Researcher: A tryptophan on a helix, flanked by acidic residues and a nearby loop, marks this site on a phosphotyrosine protein phosphatase I domain-containing protein from Actinomycetota.

The target sequence is: MGRILLVCTGNICRSPMAEAFVRHELDQRGIGGISVESSGVSGWQDSPPTSEAADVLREYGLDVSEHRARRLDRTMVESAELVVGLSAEHRDAVADLVPQAATRTFTLKELVHLLEVAAAEPTDGDPERTLRSSVRAAAARRESDPSFRLRDEDVADPVGLGIETYRAAAWEIEDLSRRMVAGLFPDVDRVRAIREEGLQGGRSNDRLREEGETG

The starting minibinder, of 64 residues, is: MTEREAAARYYRESLEVAAENGVSTQEELGYFGDFMEEARRTGDDDEAFQRLIAALRRLRERRR

How do they meet?

Modeller: All structures and effects on binding here are computational judgements from a predicted interface, not measurements. The tryptophan is target W171, contacted by A8, Y11 and R12 on binder helix 1. Binder helix 2 runs along the target's loop from D152 to L161 and reaches E164.

Researcher: What does Q to S at position 26 do?

Modeller: The modelled interface deteriorates. Binder Q26, on helix 2, rests against target D157 and hydrogen-bonds to its backbone. The variant has no reliable placement, perhaps because serine is too short to reach.

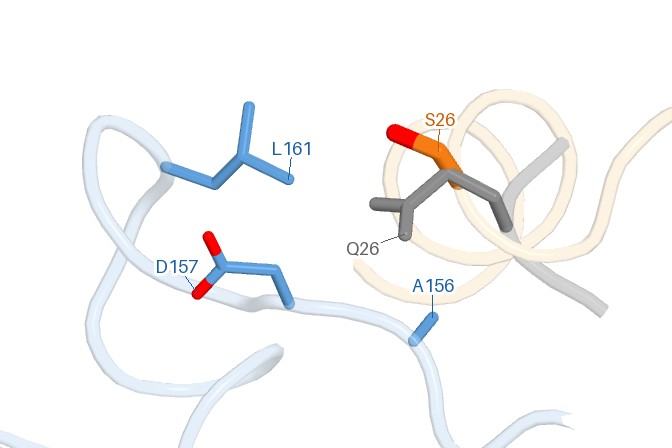
Q to S at position 26 near target A156, D157 and L161, with the old side chain gray, the new one orange and target residues blue. Here and below, any dashes link polar atoms that lie close in one sampled model; a bond that most other predictions lack is treated as absent in the text.

Researcher: And T to E at position 25?

Modeller: The predicted effect is positive. On helix 2, T25 simply leans on target D152. Glutamate forms a salt bridge with target K109 and hydrogen bonds involving the backbone at D152 and A156, which probably outweigh its closeness to the like-charged E172. This becomes the current lead.

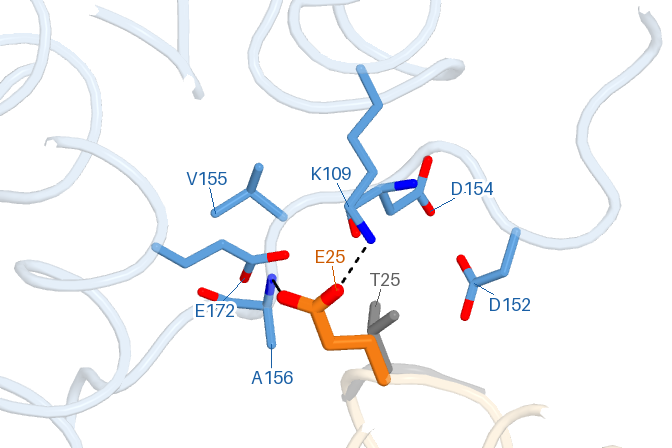
T to E at position 25, with target K109, D152, A156 and E172.

Researcher: What about E to D at positions 13 and 20, G to P at position 30, and I to L at position 53?

Modeller: Together they are predicted to boost binding, and all are kept. D20 on helix 1 makes a salt bridge with target R151, where E20 has no steady contact. P30 grazes target L161 and T165, and binder R4 gains a hydrogen bond to the backbone of target E59. Positions 13 and 53 stay out of contact. The bridge may help, but no substitution is isolated.

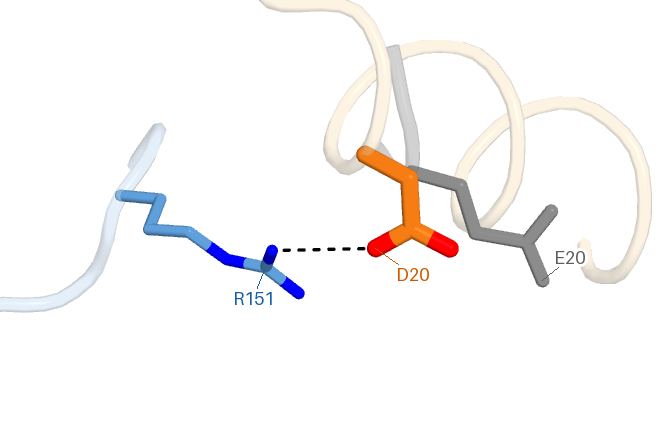
E to D at position 20, with target R151.

Researcher: Then D to S at position 20?

Modeller: The modelled interface deteriorates sharply, leaving no dependable pose. Neutral serine cannot form the salt bridge with target R151, which suggests the current lead relies on that pairing.

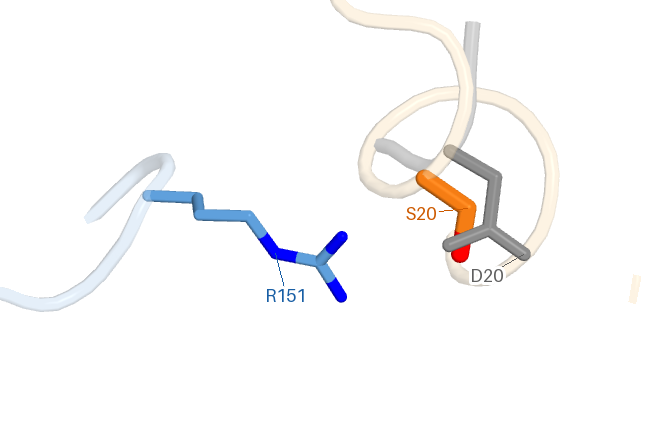
D to S at position 20, with target R151.

Researcher: How does E to I at position 25 fare?

Modeller: The predicted effect is strongly negative, and the binder has no clear placement. The bridge to target K109 is forfeited, but threonine manages without it, so a bulky hydrocarbon chain may also fit poorly beside this acidic loop.

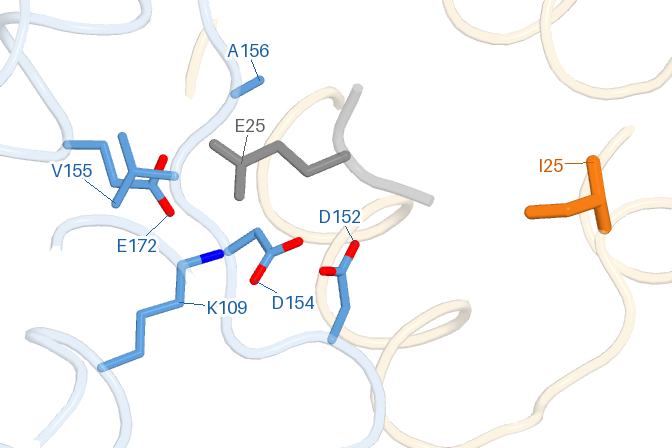
E to I at position 25, with target K109, D152, A156 and E172.

Researcher: Consider E to M at position 25, L to K at position 29, and R to G at position 40.

Modeller: That variant is predicted to diminish binding greatly, with no trustworthy pose. These helix 2 substitutions remove the salt bridges to target K109 and E164, and put a charge where L29 nestles against target A156, P158, L161 and T165. Any could be responsible.

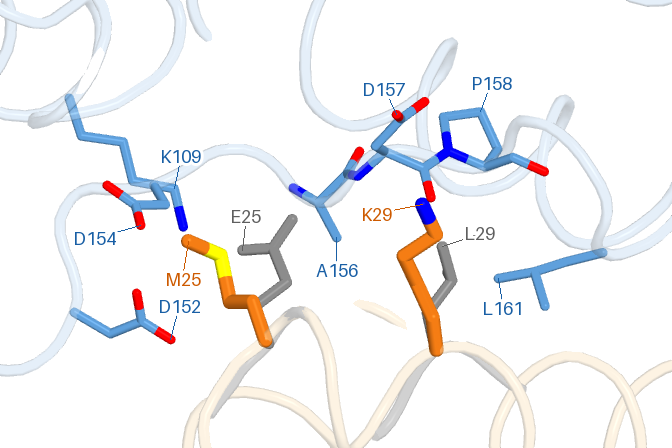
L to K at position 29 and E to M at position 25, with target K109, D152, A156, P158 and L161.

Researcher: What about L to I at position 29 alone?

Modeller: The modelled interface deteriorates severely, and the pose becomes uncertain. Isoleucine is just as hydrophobic but branches nearer the backbone, so the patch around target P158 and L161 seems to need leucine's shape.

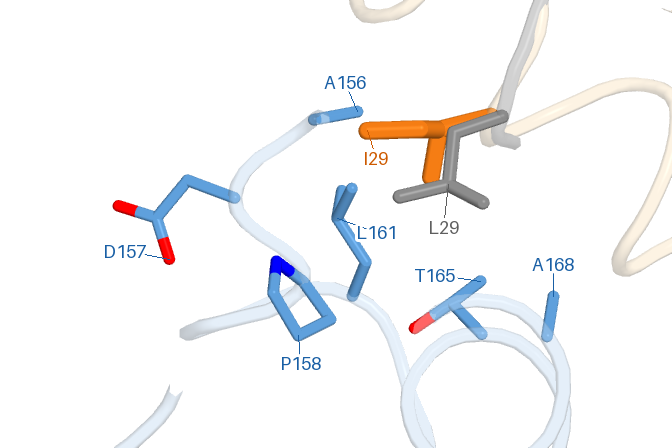
L to I at position 29, with target A156, P158, L161 and T165.

Researcher: And L to N at position 15?

Modeller: The predicted effect is strongly negative, with no settled pose. Binder L15 only brushes target E172, so its contacts explain little. Asparagine favors helices less and might unsettle helix 1.

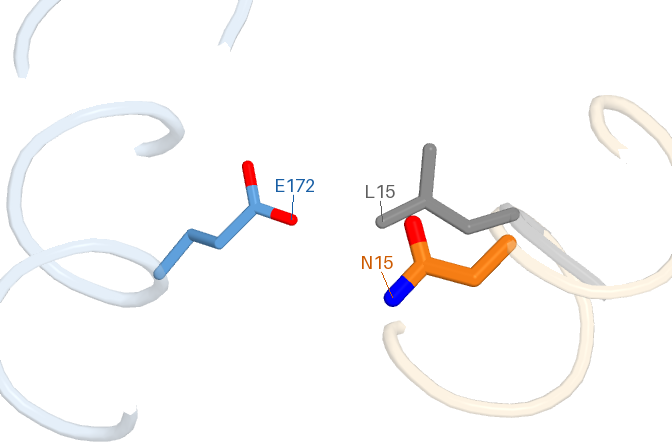
L to N at position 15, with target E172.

Researcher: What happens with A to G at position 7?

Modeller: The modelled interface improves, giving a new current lead. A7 on helix 1 lies against target W171, whereas glycine hardly meets it, and binder P30 now packs against target L161. Removing the methyl group may let the binder seat more comfortably.

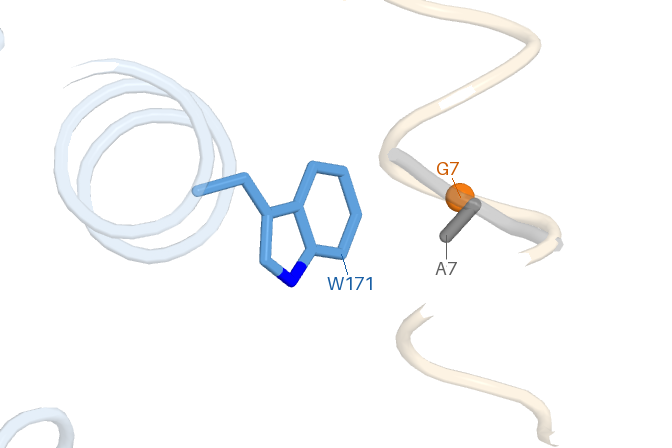
A to G at position 7, with target W171.

Researcher: How about A to G at position 8, Y to K at position 11, E to F at position 16, and F to Q at position 32?

Modeller: This combination is predicted to diminish binding heavily, and no convincing pose emerges. In the current lead, binder A8, Y11 and F32 all cover target W171, while E16 pairs with target R151. Stripping nonpolar surface from around the tryptophan is a plausible cause, but the effects cannot be separated.

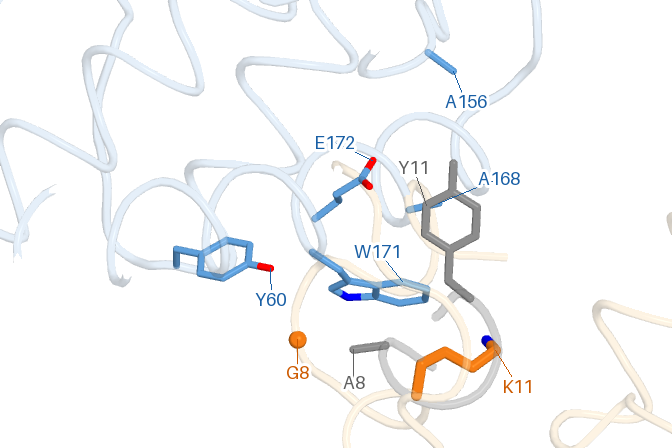
Y to K at position 11 and A to G at position 8, with target Y60, A168, W171 and E172.

Researcher: And E to I at position 37?

Modeller: The modelled interface deteriorates markedly. E37 on helix 2 just skims target E164, and isoleucine finds no steady partner. The binder shifts, so R4 and F32 lose target W171 and P30 loses target L161. The local contacts do not explain the shift.

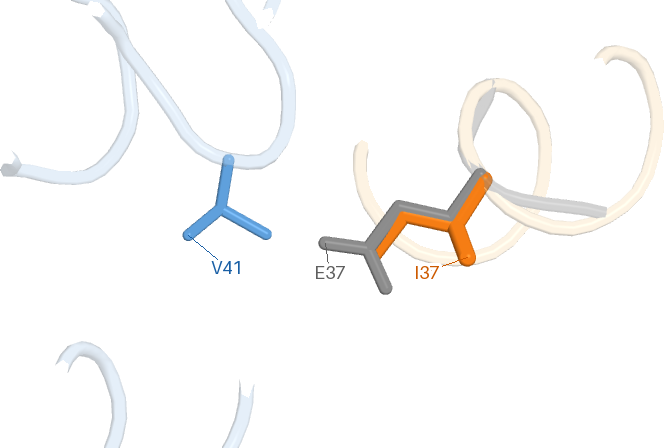
E to I at position 37, with target V41.

Researcher: What of E to P at position 25, E to I at position 37, and E to A at position 47?

Modeller: The predicted effect is positive, and the current lead takes all three. P25 rests on target D152, giving up glutamate's salt bridge and hydrogen bonds but also its unfavorable approach to target E172. I37 skims target E164, and position 47 on helix 3 touches no target residue. Proline might steady the start of helix 2, though the credit cannot be assigned. The effect of I37 evidently depends on context.

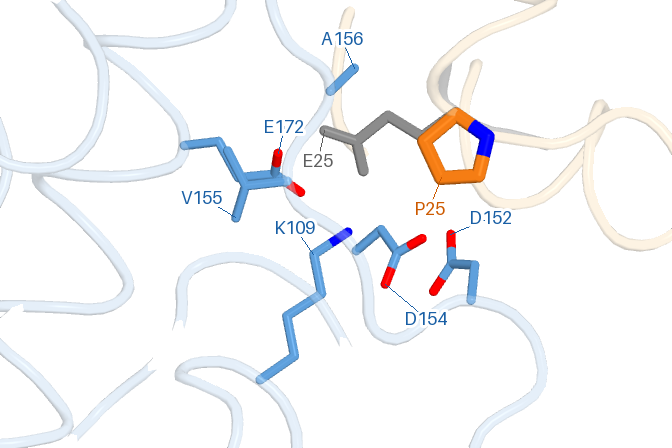
E to P at position 25, with target K109, D152, A156 and E172.

Researcher: Now P to L at position 25, F to Y at position 32, and I to L at position 37?

Modeller: Together they are predicted to diminish binding drastically, with no credible placement. Leucine puts a bulky hydrophobe by target D152, tyrosine adds a hydroxyl where F32 meets target A168 and W171, and position 37 lies at the fringe. The first two look likelier causes, but neither is isolated.

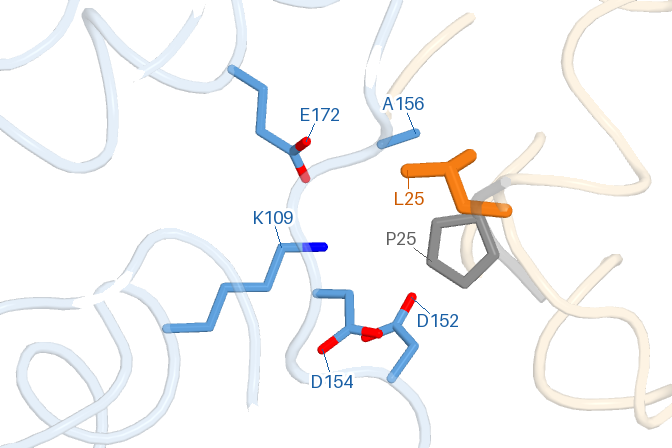
P to L at position 25, with target K109, D152, A156 and E172.

Researcher: What about R to F at position 4, Y to W at position 11, Q to N at position 26, and L to F at position 29?

Modeller: The modelled interface deteriorates greatly and the pose is unresolved. Binder R4 and Q26 hydrogen-bond to the target backbone at E59 and D157; phenylalanine cannot do so, and asparagine may fall short. Larger rings at 11 and 29 could crowd target A168 and P158. The blame may be shared.

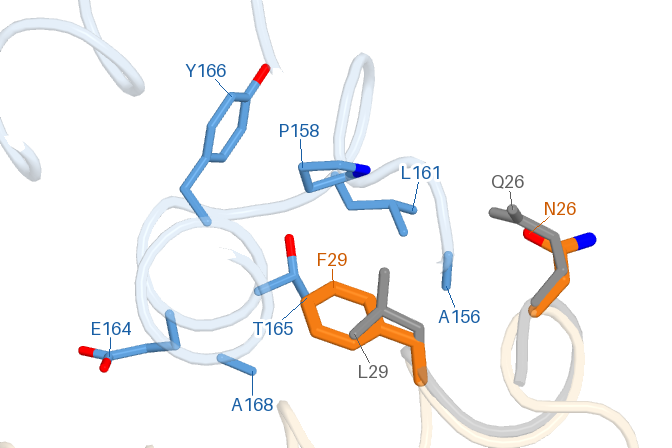
L to F at position 29 and Q to N at position 26, with target A156, P158, L161 and T165.

Researcher: And D to E at position 46?

Modeller: The predicted effect is neutral, so D46 stays. Neither acid contacts the target steadily from this spot on helix 3.

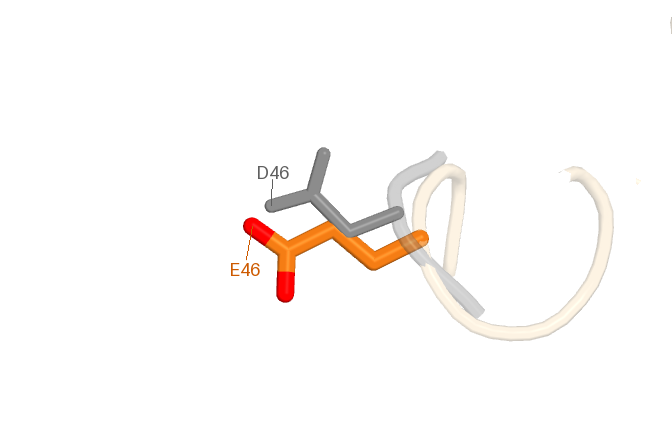
D to E at position 46, with no target residue close enough to draw.

Researcher: What does L to I at position 29 do in the current lead?

Modeller: Again the predicted effect is strongly negative, with no reliable pose. Leucine still meets target A156, P158, L161 and T165, and the repeated result supports a need for its shape.

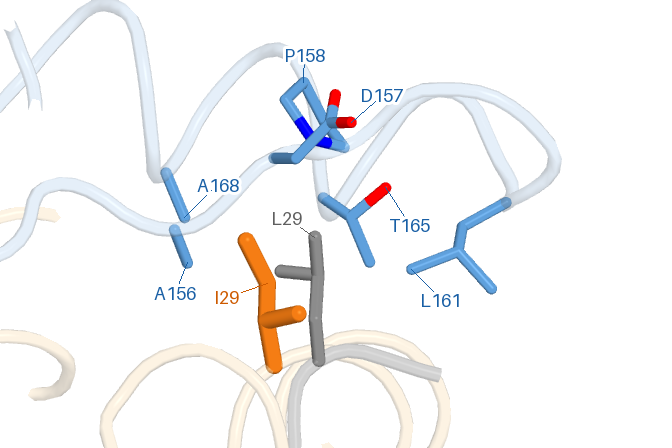
L to I at position 29, with target A156, P158, L161 and T165.

Researcher: Which design is best overall?

Modeller: The current lead, whose modelled interface is confident and far better than the starting one. It carries G7, D13, D20, P25, P30, I37, A47 and L53.

Its sequence is: MTEREAGARYYRDSLEVAADNGVSPQEELPYFGDFMIEARRTGDDDAAFQRLLAALRRLRERRR

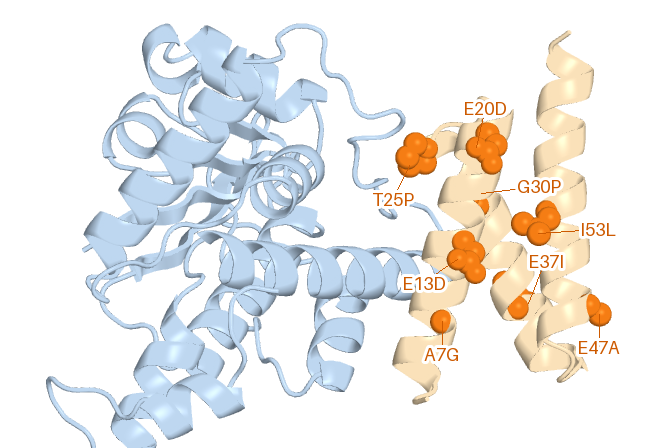
The final complex, with the target pale blue, the binder pale orange and side chains that differ from the start as orange spheres.

Researcher: What does this target want from a binder?

Modeller: The predictions favor leucine at binder position 29 against target P158 and L161, glutamine at 26 reaching the D157 backbone, and aspartate at 20 facing R151. Position 25 accepts glutamate or, alongside other substitutions, proline. Around target W171, they favor glycine at 7 and retain A8, F32 and M36, with Y11 on neighboring A168. Binder R4 and R40 anchor to target E59 and E164, though these and the retained residues are not tested singly. The predictions argue against bulky hydrophobes at 25, isoleucine at 29, serine at 20 or 26, and asparagine at 15.